The binder covers a patch of a glutaredoxin-like protein from Agaricomycetes that is built mostly from loops and the helices beside them. One stretch carries a proline, an asparagine and a serine near a pair of cysteines. Another runs from three lysines into a hydrophobic loop of valine, tyrosine, tryptophan and isoleucine, and a further segment adds a lysine and an arginine.

Target sequence: MGLTLVMAARIPRIPRFTLFSGPNCSLCDIAKGELAKVRKTRSFQLDTINIQDKGQEQWKKKYVYWIPALHLEGKEIAKGRWDAQTVMTALAEWDKKNEQPPAPGTPPTTPQA

Starting binder, an antibody Fv: VH: EVQLQQSGAELVKPGASVKLSCTASGFSVTSHIFHWVKQRPEQGLEWIGRIYPALGATKYDPKFQGKATITADTSSNTAYLQLSSLTSEDTAVYYCARGTQYDYWGQGTTLTVSS VL: DIVLTQSQKFMSTSVGDRVSVTCKASQNVDNDLAWYQQKPGQSPKALIYSASKRESGVPDRFTGSGSGTDFTLTISNVQSEDLAEYFCQQDNNDGATFGGGTKLEIK

The predicted pose of the binder on its target:
């Protein structure tokens, strides 16, 4: 068994969404379906917050008239009525901001005496 | 098909109260927010308030607090606007509208307050 | 409170023209700005939501643009049926406000 040098592959960053929802919300049901469409072509993590739950009073105050609301990595990208294209546009913008620079640790050209 | 059917025109005397209705068809009143909007020719559109029946939440523009009461009845699938202590300033067309982005509007109810 | 100003109360144009209706918000409203069409004798009809998204069934000659405080509804290739009043609107948790409206006459 030789020591195999595994080339460092960049692991795709998995975006995290937070969906703010509530009970008896037809737009929230539609939004979940739209997220399912996005998931057919793009991986993401999804947390769901019911704004009526104990401890969610700040989100209820902010979103009671705007559920479903959607955050991408903590930033609000949509509220009220939105669809898969809204989500894909936000992901494209997030991908551009998170395009990897040249790999960290590209060796400096160090003058070595 | 989504529709909002509002009650018919009202002619009422100053000092009275009136209750206007907005009946939803094609969806449940509990699945959306409903707004009431007042329109007078020279005053434009004025938001009165809204109700989210599923969450038991209401909100009013301060100008209409004490004047307007918004309710909903899930069994009749109807939202209501009650206006009290009517004056000539309440003469207007009143619309109901659905959702956070007002995607459907009722046909309007004309209220005339006249002696 | 957020005030929406439509500085043009009345506009006149011709079939086939391009017109722009403006709306200025007194505070940043991000993209939470909508446009409505109200033809004479009718209730308002939703045209644009979220500043730039067309409602279903709205012709593509209606275009919304802007964000923050400055918004525009552009009507390209104006048609005679576009005779209407156009309102901008914002809505937040504290309530909604409407612009004063812009009446479009078609010559």
């Amino acid at each position: 068994m030789g020591l195999t040098l595994v080339m460092a592959a960049r692991i795709p960053r998995i975006p995290r969404f937070t969906l703010f929802s509530g009970p008896n919300c037809s737009l929230c049901d539609i939004a979940k379906g739209e997220l399912a469409k996005v998931r057919k072509t793009r991986s993401f993590q999804l947390d769901t917050i019911n704004i009526q739950d104990k401890g969610q009073e700040q989100w209820k105050k902010k979103y009671v008239y705007w559920i479903p609301a959607l955050h991408l990595e903590g930033k609000e990208i949509a509220k009220g009525r939105w669809d898969a294209q809204t989500v894909m546009t936000a992901l494209a913008e997030w991908d551009k901001k998170n395009e990897q620079p040249p790999a960290p640790g590209t060796p400096p050209t160090t003058p070595q005496a | 098909e989504v529709q909002l059917q509002q009650s018919g025109a009202e002619l009422v005397k100053p000092g009275a109260s009136v209750k206007l209705s907005c009946t939803a068809s094609g969806f449940s009143v509990t699945s959306h927010i409903f707004h009431w909007v007042k329109q007078r020719p020279e005053q434009g559109l004025e938001w009165i308030g809204r109700i989210y029946p599923a969450l038991g939440a209401t909100k009013y523009d301060p100008k209409f607090q004490g004047k307007a009461t918004i309710t909903a009845d899930t069994s009749s699938n109807t939202a209501y606007l009650q206006l009290s202590s009517l004056t000539s300033e309440d003469t207007a067309v009143y619309y109901c509208a659905r959702g956070t982005q007002y995607d459907y509007w009722g046909q309007g109810t004309t209220l005339t307050v006249s002696s | 409170d957020i005030v929406l100003t439509q500085s043009q109360k009345f506009m006149s144009t011709s079939v086939g023209d391009r017109v722009s209706v403006t709306c200025k918000a007194s505070q940043n409203v991000d993209n939470d700005l909508a446009w409505y069409q109200q033809k004479p004798g009718q209730s308002p009809k939703a045209l644009i939501y979220s500043a730039s998204k067309r409602e279903s069934g709205v012709p593509d000659r209606f275009t919304g643009s802007g964000s923050g405080t400055d918004f525009t509804l552009t009507i390209s290739n104006v048609q005679s049926e576009d005779l209407a009043e156009y309102f901008c609107q914002q809505d937040n948790n504290d309530g909604a406000t409407f612009g004063g409206g812009t009446k479009l006459e078609i010559k």

All structures and binding effects described here are predicted by computation, and none has been measured. Binder residues carry H: for the heavy chain or L: for the light chain, while target residues have no prefix. Numbering is sequential along each chain and follows no antibody scheme. Each step makes its replacements in the parent sequence, meaning the best design up to that point.

## Step 1: H:Tyr52 and H:Leu55

H:p.Tyr52Trp/H:p.Leu55Gly leaves the antibody a weaker predicted binder than the parent sequence. Neither version can be placed reliably on the target, so contacts cannot explain the difference. The pair enlarges one CDR-H2 side chain and removes another, and their effects cannot be separated. The starting sequence remains the parent.

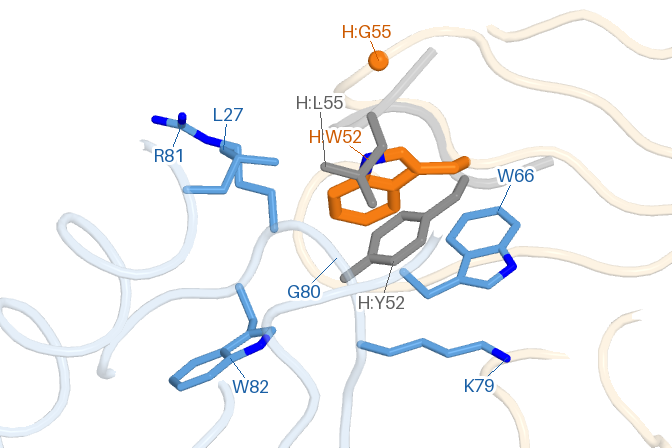
H:p.Tyr52Trp/H:p.Leu55Gly near target Leu27, Trp66 and Arg81, with the old binder overlaid on the new pose, old side chains in gray, new ones in orange and target residues in blue. Here and below, any dashes link polar atoms that lie close in one sampled model; the text follows the consensus of the predictions, so the two can differ.

## Step 2: H:Ser31, H:Ala57 and L:Asp91

H:p.Ser31Thr/H:p.Ala57Gly/L:p.Asp91Ser is predicted to be unfavorable for binding. It adds a methyl group in CDR-H1, removes one in CDR-H2 and takes a negative charge out of CDR-L3. The binding geometry is uncertain both before and after, so no particular contact can be blamed, and all three replacements are dropped.

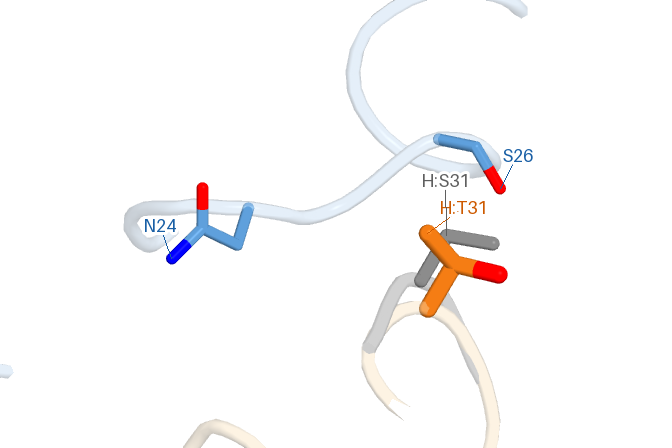
H:p.Ser31Thr with target Asn24 and Ser26.

## Step 3: H:Arg50, H:Lys59 and L:Asp91

Once H:p.Arg50Gly/H:p.Lys59His/L:p.Asp91Leu is made, the binder is expected to grip the target more loosely than the parent sequence does. Three charged side chains change together, and there is still no dependable complex in which to trace the cause. The parent stays as it is.

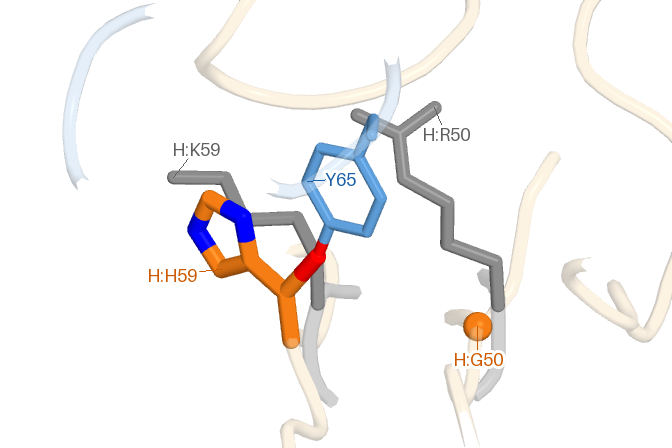
H:p.Arg50Gly/H:p.Lys59His with target Tyr65.

## Step 4: H:Leu55

Per the model, binding after H:p.Leu55Phe moves upward relative to the parent sequence. With leucine the binder has no settled placement, but with phenylalanine a defined complex appears, in which the ring rests against target Gly22, Pro23, Gln52, Val64 and Ile67. A broad, flat ring plausibly covers this largely nonpolar surface better than a smaller, branched side chain. Because this is the only replacement, the gain belongs to it, and it is carried forward.

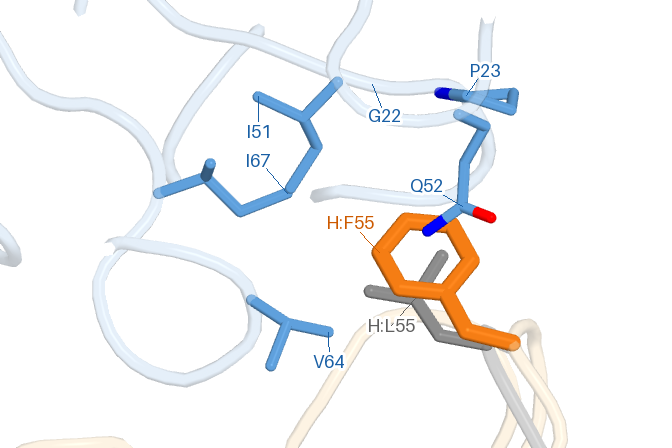
H:p.Leu55Phe with target Gly22, Pro23, Ile51, Gln52, Val64 and Ile67.

## Step 5: H:Tyr52

Per the model, H:p.Tyr52Met probably impairs recognition of the target severely. In the parent sequence, this CDR-H2 tyrosine hydrogen bonds to the backbone of target Asn24 and leans on Ile67. With methionine, the binder can no longer be positioned with confidence. The flexible chain has neither a ring nor a hydroxyl, which suggests that one or both help seat the loop. Tyrosine stays.

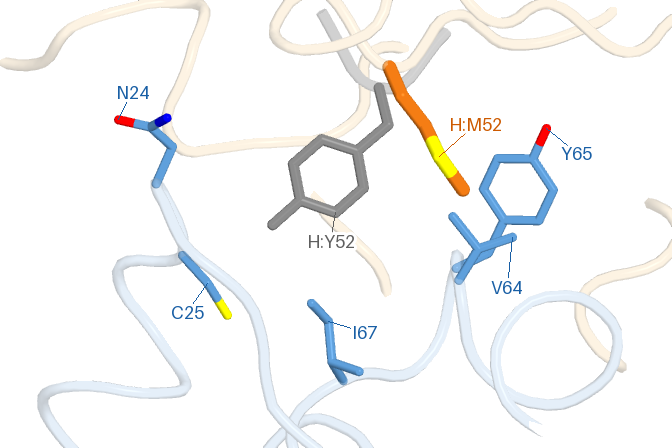
H:p.Tyr52Met overlaid on the parent's pose, with target Asn24, Val64, Tyr65 and Ile67.

## Step 6: H:Tyr102

H:p.Tyr102Ile makes the antibody a stronger predicted binder and joins the parent sequence. The CDR-H3 tyrosine has no consistent target contact, and the isoleucine only grazes Arg81, so the benefit is probably indirect. New packing appears between H:Tyr52 and Val64, H:Thr100 and Tyr65, and H:Gln101 and Trp66. Meanwhile, H:Ser31 loses its backbone-to-backbone hydrogen bond with Ser26, and H:Asp103 its salt bridge with Arg81. A closer fit along the target's hydrophobic loop seems to outweigh those polar losses.

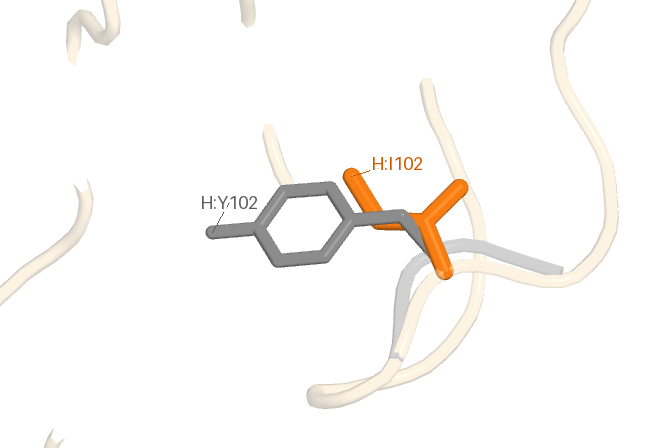
H:p.Tyr102Ile, with no target residue near enough to be drawn.

## Step 7: H:His32 and H:Ala54

H:p.His32Tyr/H:p.Ala54Ser is roughly neutral for predicted binding. Where histidine only brushes target Ser26, tyrosine lies against Ser26 and Leu27, and serine meets Asn24 more fully than alanine does. H:Ser31 also gains a hydrogen bond to Ser26, and H:Phe55 reaches Ile51. The added contacts bring no clear advantage, a reminder that touching more of the target need not help. The pair is not adopted at this step.

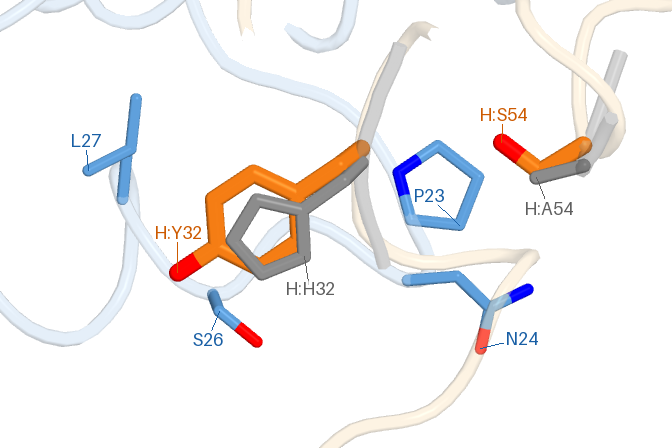
H:p.His32Tyr/H:p.Ala54Ser with target Pro23, Asn24, Ser26 and Leu27.

## Step 8: H:Gln101

Once H:p.Gln101Gly is made, the binder is predicted to hold the target more loosely than the parent sequence does. The glutamine sits against target Trp66 and Arg81, hydrogen bonds to the backbone of Arg81, and uses its own backbone to bond to that residue as well. Glycine keeps only the last of these, and neighboring H:Thr100 loses its packing against Tyr65. The missing side chain, perhaps with added loop flexibility, is the likely cause. Glutamine is retained.

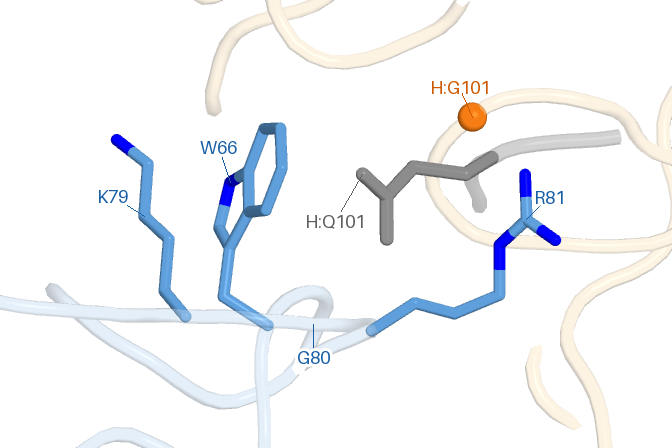
H:p.Gln101Gly with target Trp66, Lys79, Gly80 and Arg81.

## Step 9: H:Thr30 and H:Asp103

After H:p.Thr30Ile/H:p.Asp103Tyr, modelled binding rises above that of the parent sequence, and both replacements are kept. Isoleucine settles against target Asn24, which threonine scarcely reaches, while H:Tyr103 skims Arg81 much as the aspartate does. H:Ser31 gains packing with Asn24 and H:Phe55 with Ile51, although H:Thr100 loses both its packing against Tyr65 and its hydrogen bond to that residue's backbone. Better coverage of Asn24 may contribute, but neither replacement is tested alone.

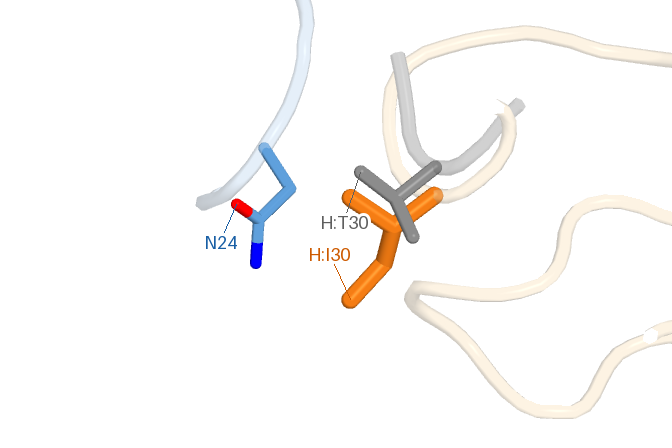
H:p.Thr30Ile with target Asn24.

## Step 10: H:His32, H:Ala54 and L:Asp91

Per the model, H:p.His32Tyr/H:p.Ala54Ser/L:p.Asp91Glu probably enhances recognition of the target, and all three enter the parent sequence. H:Tyr32 trades histidine's hydrogen bond to target Ser26 for packing against Ser26 and Leu27. H:Ser54 trades alanine's contact with Asn24 for a hydrogen bond to the Pro23 backbone, and L:Glu91 lies against Trp66 as the aspartate does.

Elsewhere, H:Phe55 gains contact with Pro23 and Lys60, and H:Ser31 leaves Asn24 to hydrogen bond with Ser26. H:Tyr52 loses its bond to the Asn24 backbone, and L:Asn93 its packing against Lys62. The heavy-chain pair is neutral in step 7, so it is tempting to credit the glutamate, but the parent has also changed since then.

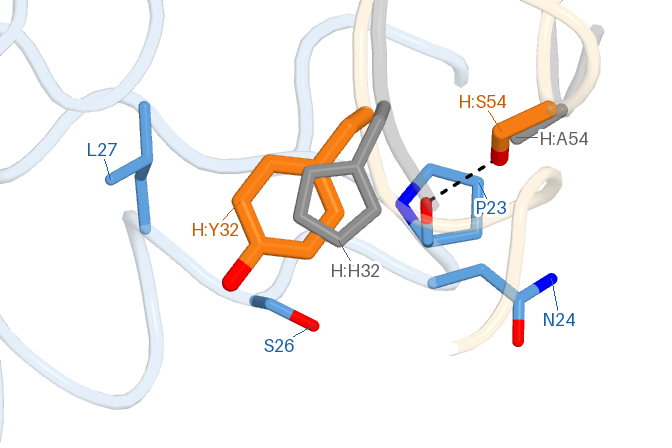
H:p.His32Tyr/H:p.Ala54Ser beside target Pro23, Asn24, Ser26 and Leu27.

## Step 11: L:Asp32, L:Leu33 and L:Ala96

L:p.Asp32Asn/L:p.Leu33Val/L:p.Ala96Ser yields a weaker predicted binder and is discarded. Asparagine preserves the aspartate's packing against target Trp66 but, being uncharged, gives up the salt bridge with Lys79. L:Asn93 gains a hydrogen bond to Trp66, while H:Ser31 loses its bond to Ser26 and H:Tyr32 its contact with Leu27. The lost charge pair is a reasonable suspect, though the other two positions, which make no lasting target contact in either form, could alter loop shape.

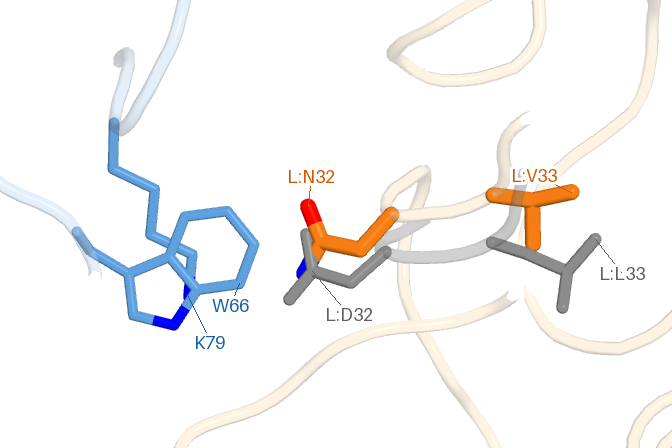
L:p.Asp32Asn/L:p.Leu33Val with target Trp66 and Lys79.

## Step 12: H:Ser31 and L:Asn93

H:p.Ser31Leu/L:p.Asn93Trp is strongly unfavorable for computed binding, and neither replacement is kept. The serine's hydrogen bond to target Ser26 gives way to leucine packing against Asn24. Likewise, the asparagine's bonds to the backbones of Lys61 and Lys62 give way to tryptophan resting on Lys61. H:Tyr32 gains a bond to Ser26 but loses Leu27, H:Tyr52 gains contact with Tyr65, and H:Phe55 loses Pro23. Bulk appears to be a poor substitute for a small hydrogen-bonding group at one or both sites.

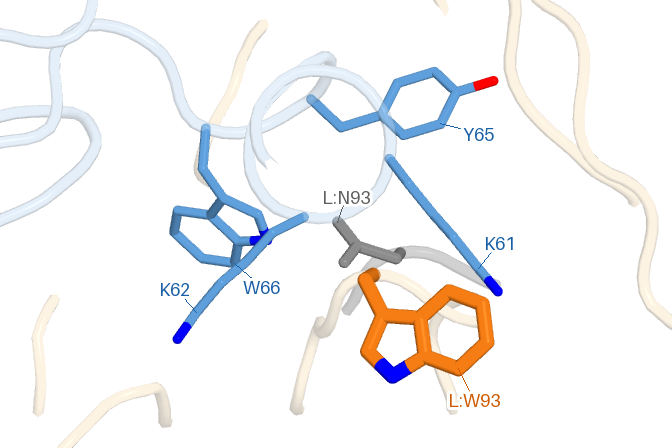
L:p.Asn93Trp with target Lys61, Lys62, Tyr65 and Trp66.

## Step 13: H:Gln101, L:Glu91 and L:Asn92

Once H:p.Gln101Glu/L:p.Glu91Ala/L:p.Asn92Phe is made, the binder is expected to grip far more loosely than the parent sequence does. All three parent residues meet target Trp66, L:Asn92 only marginally, and H:Gln101 also bonds to Arg81. The variant has no trustworthy placement and is rejected. A glutamate near an arginine might look attractive, but reshaping so much around Trp66 may cost more than any charge pairing offers. The individual effects remain unknown.

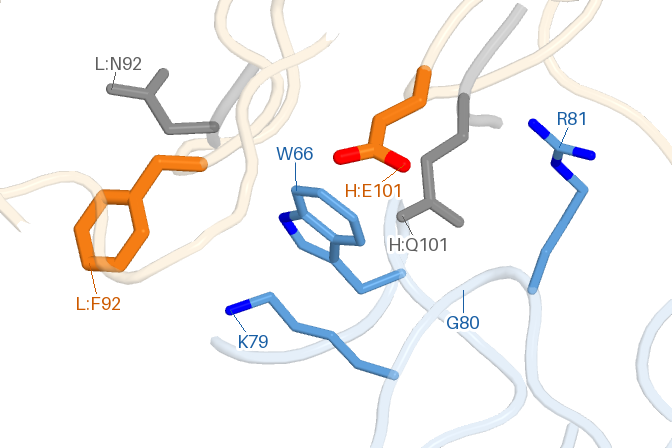
H:p.Gln101Glu/L:p.Asn92Phe overlaid on the parent's pose, with target Trp66, Lys79, Gly80 and Arg81.

## Step 14: H:Tyr32, H:Phe55 and L:Asn92

Per the model, binding after H:p.Tyr32Thr/H:p.Phe55Asn/L:p.Asn92Tyr moves sharply downward, so the parent sequence stands. In the parent, H:Tyr32 covers target Ser26 and Leu27, H:Phe55 spans Pro23, Ile51, Gln52, Lys60, Val64 and Ile67, and L:Asn92 just reaches Trp66. The variant gives no reliable complex. Exchanging the phenylalanine for a small polar amide is a likely cause, in keeping with step 4, although the other replacements may share the blame.

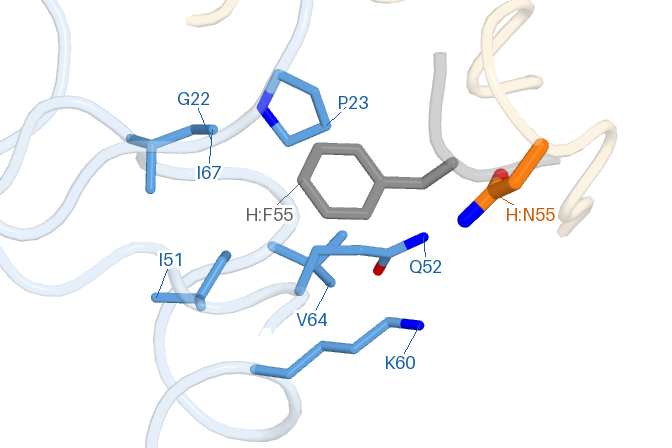
H:p.Phe55Asn overlaid on the parent's pose, with target Pro23, Ile51, Gln52, Lys60, Val64 and Ile67.

## Step 15: H:Gln101 again

Per the model, H:p.Gln101Gly probably impairs recognition in the current parent sequence too. Glutamine makes the same contacts with target Trp66 and Arg81 as in step 8, but this time glycine holds on to none of them. A new hydrogen bond from L:Asn93 to Trp66 apparently fails to compensate. Seeing the same result in two backgrounds strengthens the case for glutamine, which stays.

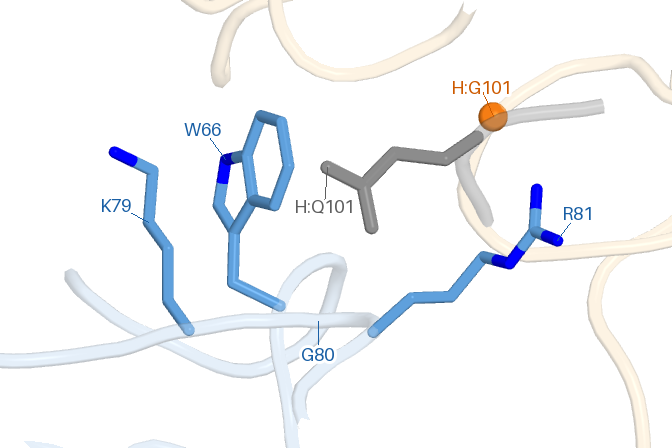
H:p.Gln101Gly beside target Trp66, Lys79, Gly80 and Arg81.

## Step 16: H:Pro53

H:p.Pro53Leu leaves the antibody a much weaker predicted binder. The proline has no persistent contact with the target, yet with leucine the whole placement becomes uncertain. Proline restricts backbone rotation, so it may hold CDR-H2 in the shape that presents H:Tyr52, H:Ser54 and H:Phe55 to the target. It is retained.

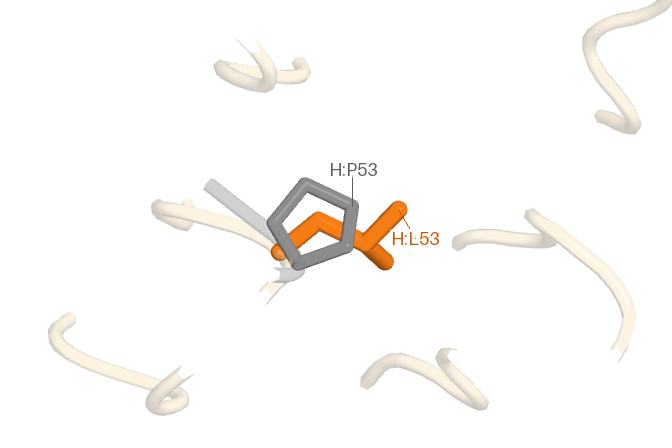
H:p.Pro53Leu, with no target residue close enough to show.

## Step 17: L:Asn92

L:p.Asn92Ser is predicted to be about neutral for binding. Asparagine and serine both make only glancing contact with target Trp66, which suggests that either small polar residue serves here. The parent sequence is unchanged.

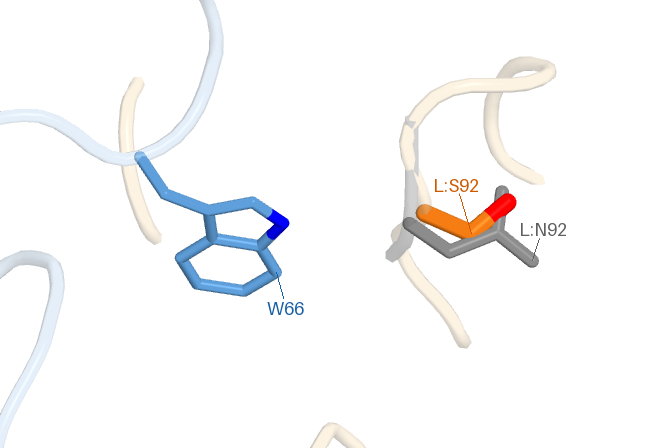
L:p.Asn92Ser with target Trp66.

## What the target wants from a binder

The best design overall comes from step 10 and is predicted to bind far better than the starting sequence, with a confidently modelled interface. It carries H:p.Thr30Ile/H:p.His32Tyr/H:p.Ala54Ser/H:p.Leu55Phe/H:p.Tyr102Ile/H:p.Asp103Tyr/L:p.Asp91Glu.

Final sequence: VH: EVQLQQSGAELVKPGASVKLSCTASGFSVISYIFHWVKQRPEQGLEWIGRIYPSFGATKYDPKFQGKATITADTSSNTAYLQLSSLTSEDTAVYYCARGTQIYYWGQGTTLTVSS VL: DIVLTQSQKFMSTSVGDRVSVTCKASQNVDNDLAWYQQKPGQSPKALIYSASKRESGVPDRFTGSGSGTDFTLTISNVQSEDLAEYFCQQENNDGATFGGGTKLEIK

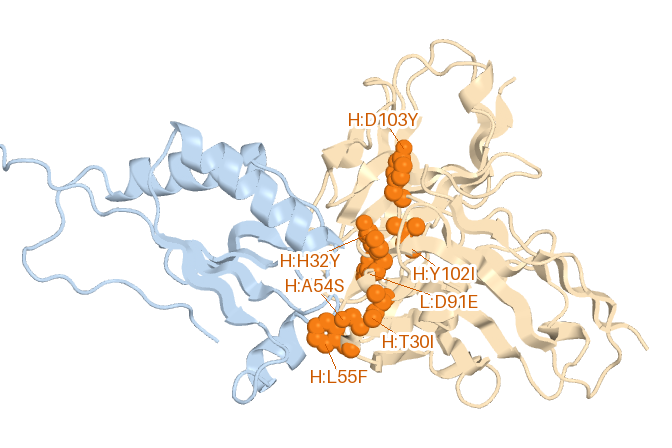
The whole final complex, with the target in pale blue, the binder in pale orange and side chains that differ from the start as orange spheres.

The predictions favor an aromatic CDR-H2, with H:Phe55 on the nonpolar surface around target Pro23, Val64 and Ile67, H:Tyr52 alongside it, and H:Pro53 probably shaping the loop. In CDR-H3 they favor H:Gln101 against Trp66 and Arg81, and H:Ile102 over tyrosine next to it. Single replacements support each of these preferences.

Combined replacements give more tentative support to acidic residues beside Trp66, namely L:Glu91 and L:Asp32, the latter paired with Lys79. They also point to small hydrogen-bonding side chains at H:Ser31, H:Ser54 and L:Asn93, and to packing by H:Ile30 on Asn24 and H:Tyr32 on Ser26 and Leu27. Other modelled contacts are never tested individually: H:Ile33, H:Arg50, H:Ala57 and H:Lys59 surround Tyr65, H:Thr100 bonds to its backbone, L:Tyr49 and L:Glu55 engage Arg81, and L:Lys53 bonds to Thr86.

The predictions argue against removing the CDR-H2 rings or proline and against stripping H:Gln101 of its side chain. Less certainly, they disfavor neutralizing L:Asp32 or placing bulky hydrophobic groups where H:Ser31 and L:Asn93 make hydrogen bonds.